# Antibody recognition of a Bacillaceae DUF1653 domain-containing protein

The surface that this antibody Fv covers on its target, a DUF1653 domain-containing protein from Bacillaceae, is built mostly from strands, with adjoining loops and the C-terminal tail. It presents a hydrophobic patch, several charged side chains and exposed backbone groups. Every structure and binding effect described here is predicted by computation rather than measured.

Target sequence: MDNKKVKIYRYYKGGIYLVTGKGKQTGTNEEMVIYEDAKGNTWIEPQSTFMADIEVCGVKVPRFEHLGNFYKSN

Starting Fv: VH: QVQLVQSGAEVKKPGASVKVSCKAFGYTFDGDIIHWVRQAPGQGLEWVGWIFFRHGVINYAQKFQGRVTMTRDTSISTAYMELSRLRSDDTAVYYCARSPGDSSKSQALDYWGQGTMVTVSS VL: DIQMTQSPSSVSASVGDRVTIACRASQSIRSYLNWYQQRPGKAPQLLIYAASKLQSGVPSRFSGSGSGTDFTLTINSLQPEDFATYYCQQSRRLPLTFGGGTKLEIK

Predicted structure:
């Protein structure tokens, strides 16, 4: 796992989000994604929902589309 | 009104480095993404890379990997691009431009700096 | 990388004409296509984003259409200030890439 890489996604309604971590929800054992918006707010949701497709005007698109790997700058 | 102001023109010899600044006036960068785009004389636009202003994360076009460094200073709403080991074909106008990181826009560059001419002459 | 091809590379037209500029992507970019105008000696300015949405302050004689791989910028009733170079740009995938430009000249 590349320690300096940050995965960046575009939300289907717009906006860019940075995945900062993963974890399991206690009790359910569900895989969760931890991510930040452009203003630094932290969000958490199930990986299955994060990775899902959704339908927009009859077309299936990823709810979060992977833009690539990014690296920390100083 | 919102304005991006870049540092002045530079003349460099091959092998040198250049650092161009881009400062916001009329607002502060925060959730913005700052892009750098260059244009050689008489040529089209070429994306160099971007930096997320708040997080400091970057992505560079492969062509510039290893020669470009993008940084920012959040306290003065300023972004920087440094290009090293300059060659004559790096001669271009270098633009900074921003896109909103929390907008429904499709990563459109809606504010541009005035450009910084960098001339590399042997 | 997604290659963006613009046509024509230049066009001559008169004030009042209707001009159409085409932009083609090497793979689908859905509607992640932006258009810019660059007047001589000036920085580019955003005209159209998301293929068809007009940027604030841009005159309504500019319109954009298309999705997938084929896109069009249309300028109705050209004005003297519209003689410039126009670029398309895709924003679906990194690296962001621009078309080669279309220079619009006075006839």
């Amino acid at each position: 796992m590349d320690n300096k890489k940050v995965k960046i996604y575009r939300y289907y309604k717009g906006g860019i989000y940075l995945v900062t971590g993963k974890g399991k929800q206690t009790g359910t054992n569900e895989e969760m994604v931890i991510y930040e918006d452009a203003k630094g707010n932290t969000w958490i949701e199930p990986q299955s929902t994060f990775m899902a497709d959704i339908e927009v005007c009859g077309v299936k698109v990823p709810r979060f589309e992977h833009l690539g790997n990014f690296y920390k700058s100083n | 009104q919102v304005q991006l102001v870049q540092s002045g023109a530079e003349v460099k010899k091959p092998g040198a480095s250049v650092k161009v600044s881009c400062k916001a006036f009329g607002y502060t960068f925060d959730g913005d993404i700052i892009h750098w785009v260059r244009q050689a004389p008489g040529q089209g636009l070429e994306w160099v890379g971007w930096i997320f202003f708040r997080h400091g994360v970057i992505n560079y076009a492969q062509k510039f990997q290893g020669r470009v460094t993008m940084t920012r200073d959040t306290s003065i709403s300023t972004a920087y691009m440094e290009l090293s080991r300059l060659r004559s074909d790096d001669t271009a106008v270098y633009y900074c431009a921003r896109s909103p990181g929390d907008s429904s826009k499709s990563q459109a560059l809606d504010y541009w700096g005035q450009g910084t001419m960098v001339t590399v002459s042997s | 990388d997604i290659q963006m091809t613009q046509s024509p590379s230049s066009v001559s037209a008169s004030v009042g004409d209707r001009v159409t500029i085409a932009c083609r992507a090497s793979q689908s970019i859905r509607s992640y296509l932006n258009w810019y105008q660059q007047r001589p000696g000036k920085a580019p300015q955003l005209l159209i984003y998301a293929a068809s949405k007009l940027q604030s302050g841009v005159p309504s004689r500019f319109s954009g259409s298309g999705s997938g791989t084929d896109f069009t910028l249309t300028i109705n009733s050209l004005q003297p200030e519209d003689f410039a170079t126009y670029y398309c740009q895709q924003s679906r995938r990194l690296p962001l890439t621009f078309g080669g430009g279309t220079k619009l000249e006075i006839k």

Antibody residues are marked HC (heavy chain) or LC (light chain), and unmarked residues belong to the target. Numbering runs sequentially along each chain and follows no antibody scheme.

At the start, CDR-H2 covers Val6, Ile8, Ile16, Leu18 and Phe70 and pairs with the tail backbone at Tyr71 and Ser73. CDR-H3 meets Gly15, Ile16 and Lys39, while the light chain engages Arg10 and Glu65. Each variant is made from, and compared with, the best design so far, called the parent sequence.

## HC I58V/S104P

The HC I58V/S104P variant is predicted to bind about as tightly as the parent sequence. In CDR-H2, HC Val58 keeps the backbone hydrogen bond to Tyr71 and the contact with Ser73, although it no longer packs against Tyr71. In CDR-H3, HC Pro104 only grazes Lys13 and Gly14, as serine does. Neither swap is kept.

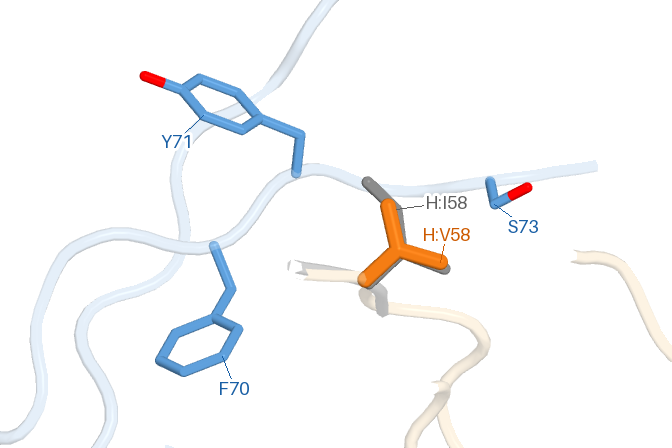
HC I58V beside Phe70, Tyr71 and Ser73, with the old side chain gray, the new one orange and target residues blue. Each close-up shows one of several predicted models, with close polar atoms joined by dashes; the text counts only contacts that most of the models share.

## HC V57W/Q107L

For HC V57W/Q107L, predicted affinity is higher. HC Val57 touches Val6, Leu18 and Phe70, and tryptophan extends that reach to Lys4, Lys5, Tyr71 and Lys72. In CDR-H3, HC Leu107 settles against Ile16, which glutamine hardly reaches. Added nonpolar burial at either site may outweigh the loss of HC His55 packing with Leu18 and of the LC Tyr32 hydrogen bond to Arg10. This variant becomes the parent sequence.

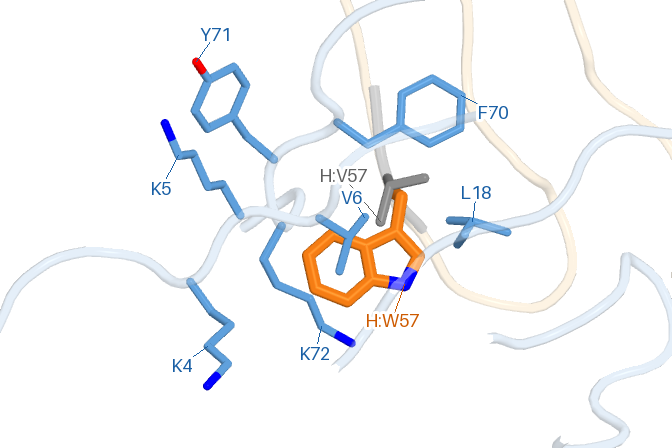
HC V57W among Lys4, Lys5, Val6, Leu18, Phe70, Tyr71 and Lys72.

## HC F52I/I58V

If HC F52I/I58V is made, binding is likely to be comparable. The ring of HC Phe52 in CDR-H2 spans Ile16, Leu18 and Phe70, whereas isoleucine retains only Leu18. HC Val58 again gives up packing with Tyr71 but holds the backbone bond. HC His55 regains Leu18, perhaps in partial compensation. The parent sequence stands.

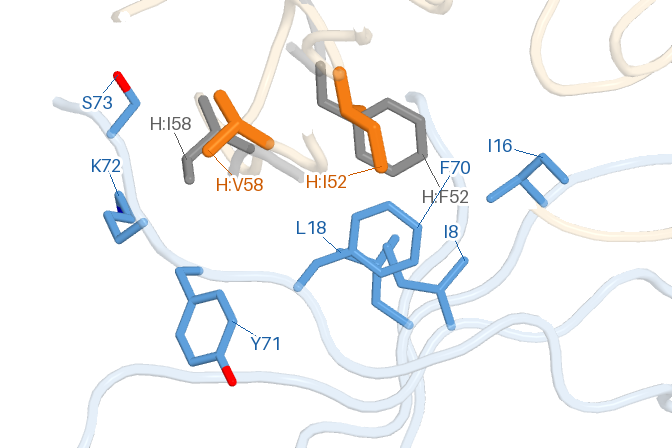
HC F52I/I58V with Ile8, Ile16, Leu18 and the stretch from Phe70 to Ser73.

## HC W50Y/N59L

The model marks HC W50Y/N59L as probably a worse binder. In the parent's CDR-H2, HC Trp50 lies against Ile8 and Phe70, while HC Asn59 touches Phe70 and hydrogen-bonds to the Asn69 backbone. Both replacements only skim the target. The smaller ring and the loss of a polar amide plausibly loosen the fit around Phe70, though their effects cannot be separated. Both swaps are dropped.

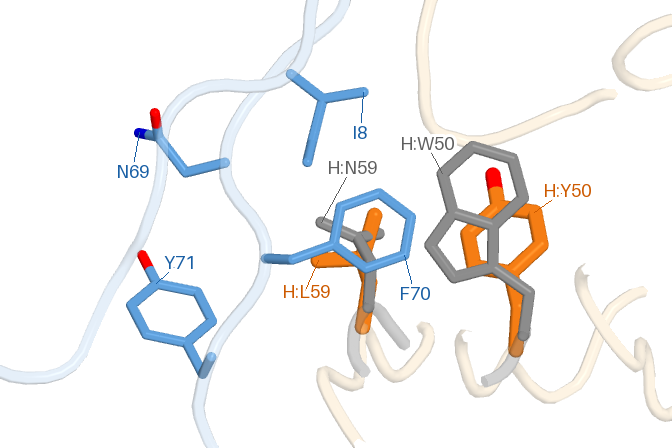
HC W50Y/N59L near Ile8, Asn69, Phe70 and Tyr71.

## HC F52I

The complex with HC F52I alone is computed to be about as tight as the parent's. Isoleucine loses Ile16 but stays against Leu18 and Phe70, suggesting that an aliphatic side chain can stand in for the ring. The swap is not carried forward.

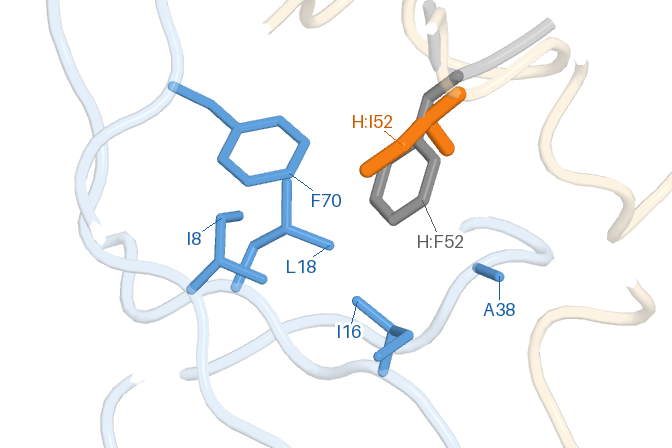
HC F52I with Ile8, Ile16, Leu18, Ala38 and Phe70.

## HC S103M/LC R92Y

Predicted affinity for HC S103M/LC R92Y is far lower. In CDR-H3, HC Ser103 forms a backbone hydrogen bond with Gly15, and methionine trades this for packing against Arg10, Gly15 and Ile16. Ile16 also loses its backbone bond with HC Gly101 and its contact with HC Ile33, so the longer side chain may be displacing the loop. In CDR-L3, LC Tyr92 replaces a salt bridge to Glu65 with a hydrogen bond and packing, and its backbone bonds to Arg10. The pair is set aside.

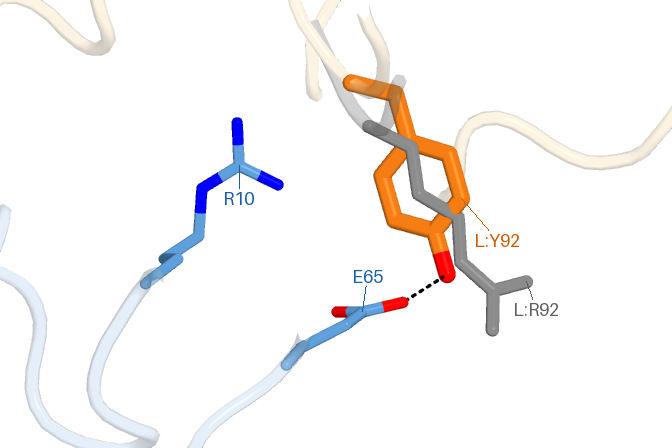
LC R92Y beside Arg10 and Glu65.

## HC R54D/LC R92Y

With HC R54D/LC R92Y, binding is expected to be poorer. HC Arg54 in CDR-H2 hydrogen-bonds to the Lys39 backbone and rests against Lys39 and Gly40, while aspartate keeps only the Lys39 packing. Lys39 switches its salt bridge from HC Asp102 to HC Asp30, and HC His55 loses its bond to Glu36, so the charge reversal appears to reorganize this polar network. LC Tyr92 again exchanges the Glu65 salt bridge for a hydrogen bond and packing. Neither swap is retained.

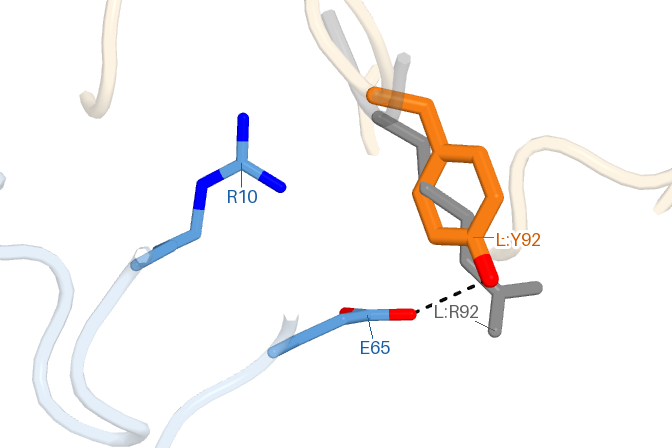
LC R92Y with the target's Arg10 and Glu65.

## HC G56Y/LC Y32E

HC G56Y/LC Y32E is modelled as a much worse binder. HC Gly56 in CDR-H2 pairs with the Ser73 backbone, but tyrosine loses that bond and merely brushes Lys72. Neighboring HC Trp57 lets go of Lys4, Lys5 and Tyr71. Glycine may permit a loop shape that tyrosine cannot easily adopt. In CDR-L1, LC Glu32 replaces packing against Arg10 with a salt bridge, whose separate effect is unknown. The parent sequence is unchanged.

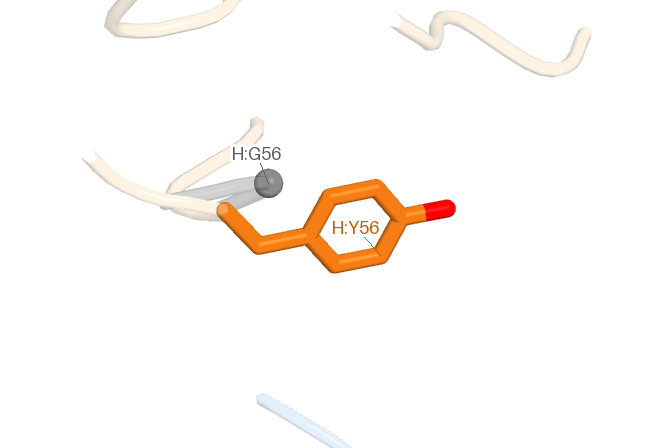
HC G56Y, with no target residue near enough to be drawn.

## HC W57V/S106D

The HC W57V/S106D variant is predicted to bind more tightly than the parent sequence. Restored HC Val57 has a smaller footprint than tryptophan, covering Val6, Ile8 and Phe70, and HC His55 regains Leu18. In CDR-H3, HC Ser106 has no lasting partner, whereas aspartate forms a salt bridge with Arg10. That charge pair is a plausible source of the gain, but the swaps are not isolated. Both enter the parent sequence, which still carries HC Leu107.

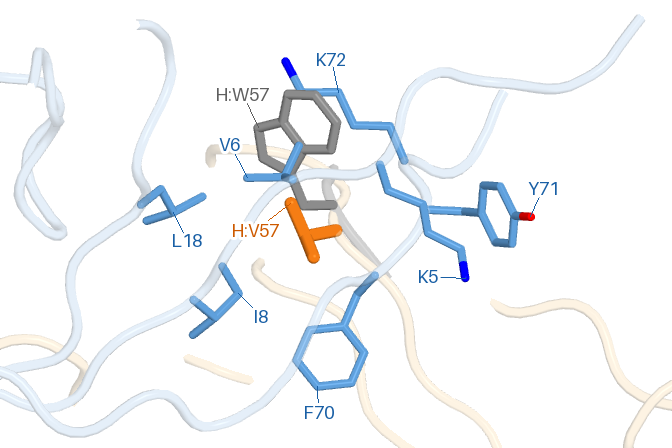
HC W57V among Lys5, Val6, Ile8, Leu18, Phe70, Tyr71 and Lys72.

## HC F52P/I58L

Computed affinity falls sharply with HC F52P/I58L. HC Phe52 now covers Ile8, Ile16 and Leu18, and proline makes no sustained contact. HC Leu58 preserves isoleucine's contacts with Tyr71 and Ser73. Proline is therefore the likelier cause, perhaps because it constrains the backbone as well as vacating the patch. The HC Asp102 salt bridge to Lys39 also disappears. The variant is discarded.

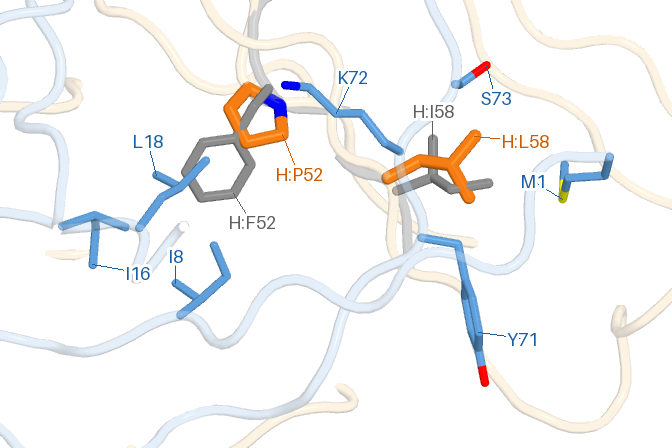
HC F52P/I58L with Met1, Ile8, Ile16, Leu18, Tyr71, Lys72 and Ser73.

## HC S104P/D106S

If HC S104P/D106S is introduced, binding is expected to stay about the same. HC Pro104 remains at the fringe of Lys13 and Gly14. HC Ser106 gives up aspartate's salt bridge but hydrogen-bonds to Arg10 and the Gly14 backbone, which suggests that neutral polar contacts can substitute in this version of the loop. The parent sequence keeps HC Ser104 and HC Asp106.

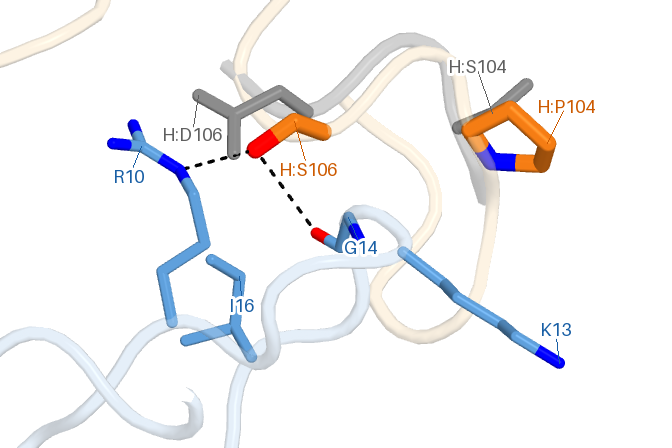
HC S104P/D106S near Arg10, Lys13, Gly14 and Ile16.

## HC S103Y/L107W

By prediction, HC S103Y/L107W is a far worse binder. HC Tyr103 presses against Gly14 and Gly15, which serine only grazes in this parent, and HC Trp107 adds Leu67 to leucine's Ile16 contact. Elsewhere HC Ile33 loses Ile16, HC Arg54 loses Gly40 and HC Val57 loses Ile8. The large rings may gain local contact at the expense of the overall fit. Neither is adopted.

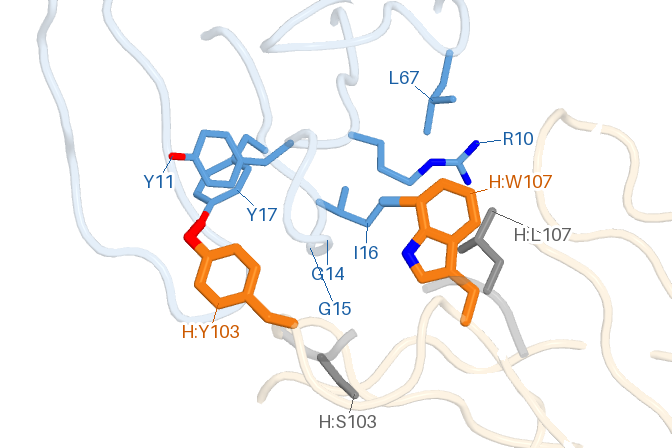
HC S103Y/L107W with Arg10, Tyr11, Gly14, Gly15, Ile16, Tyr17 and Leu67.

## HC F52H/LC R92Q

The modelled complex with HC F52H/LC R92Q is less tight than the parent's. HC His52 keeps Leu18 but loses Ile8 and Ile16. LC Gln92 removes a positive charge close to Arg10, yet reduces the Glu65 salt bridge to a hydrogen bond. A polar ring on a hydrophobic patch could explain the decline, although the glutamine may contribute. The parent sequence stays.

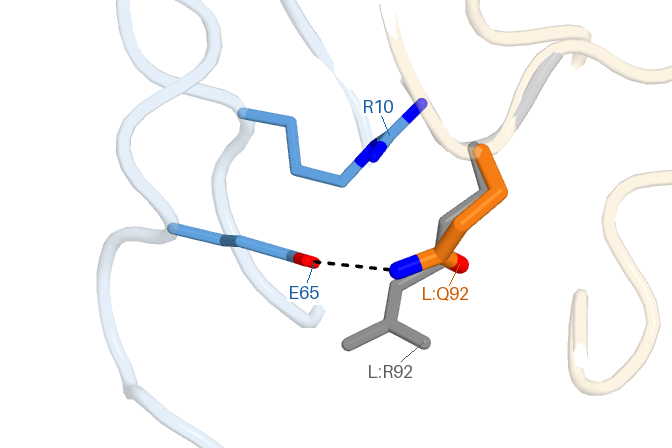
LC R92Q beside Arg10 and Glu65.

## LC R92Y

For LC R92Y alone, predicted affinity is similar. Tyrosine keeps the backbone bond to Arg10 and meets Glu65 through packing and a hydrogen bond, while LC Arg93 takes over the salt bridge. This tolerance points toward HC S103M and HC R54D as the costly members of the earlier pairs, though those had a different parent. The swap is not kept.

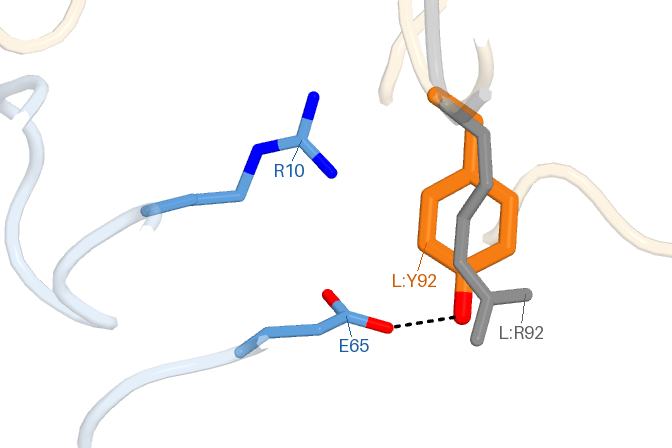
LC R92Y shown with Arg10 and Glu65.

## HC F52I alongside HC Val57 and HC Asp106

If HC F52I is made in the present parent sequence, binding is predicted to be better. Phenylalanine lies against Ile8, Ile16 and Leu18, whereas isoleucine only brushes Ile8 and Ile16, so the contacts do not explain the gain. The same swap is neutral alongside HC Trp57 and HC Ser106, which suggests that its value depends on context. It is carried forward.

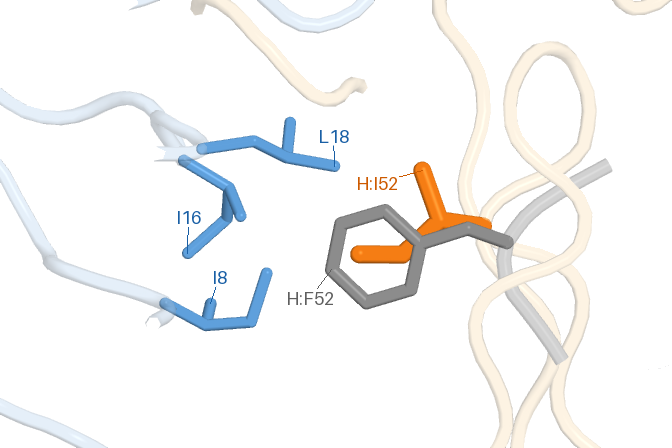
HC F52I near Ile8, Ile16 and Leu18.

## The resulting design

The best design overall carries HC F52I/S106D/Q107L with an unchanged light chain. It is predicted to bind far better than the starting Fv, and its interface is modelled with confidence.

Final Fv: VH: QVQLVQSGAEVKKPGASVKVSCKAFGYTFDGDIIHWVRQAPGQGLEWVGWIIFRHGVINYAQKFQGRVTMTRDTSISTAYMELSRLRSDDTAVYYCARSPGDSSKDLALDYWGQGTMVTVSS VL: DIQMTQSPSSVSASVGDRVTIACRASQSIRSYLNWYQQRPGKAPQLLIYAASKLQSGVPSRFSGSGSGTDFTLTINSLQPEDFATYYCQQSRRLPLTFGGGTKLEIK

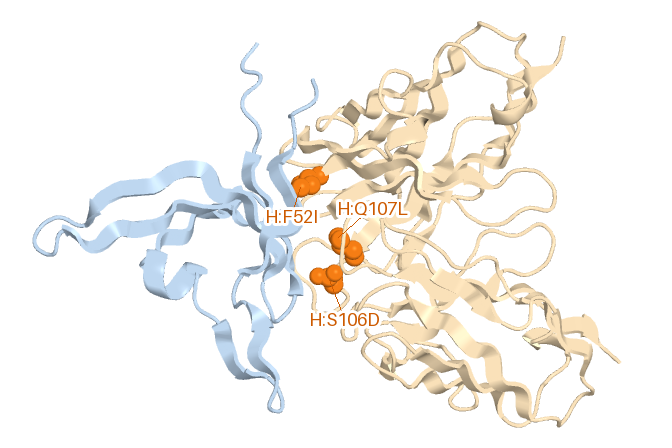
The whole final complex, with the target pale blue, the antibody pale orange and side chains that differ from the start as orange spheres.

## What this target wants from a binder

Over the hydrophobic patch, the predictions favor nonpolar cover: HC Trp50 and LC Leu94 on Phe70, HC Val57 on Val6, Ile8 and Phe70, and HC Ile33 and HC Leu107 on Ile16. At HC position 52, isoleucine matches or exceeds phenylalanine, depending on context.

Around the patch, they favor complementary polar groups. Arg10 takes HC Asp106, although serine serves alongside HC Pro104. Glu65 takes light-chain arginines, with tyrosine tolerated at LC position 92. HC Arg54, HC His55 and HC Asp102 hold the region from Glu36 to Gly40, while the backbones of HC Gly56, HC Ile58 and HC Gly101 pair with Ser73, Tyr71 and Ile16.

The warnings all come from paired swaps, so individual blame is inferred. The predictions disfavor variants with bulk at HC positions 56 or 103, proline or histidine at HC position 52, aspartate at HC position 54, or HC Trp50 and HC Asn59 replaced together. They favor side chains that fit without disturbing the surrounding packing and backbone hydrogen bonds.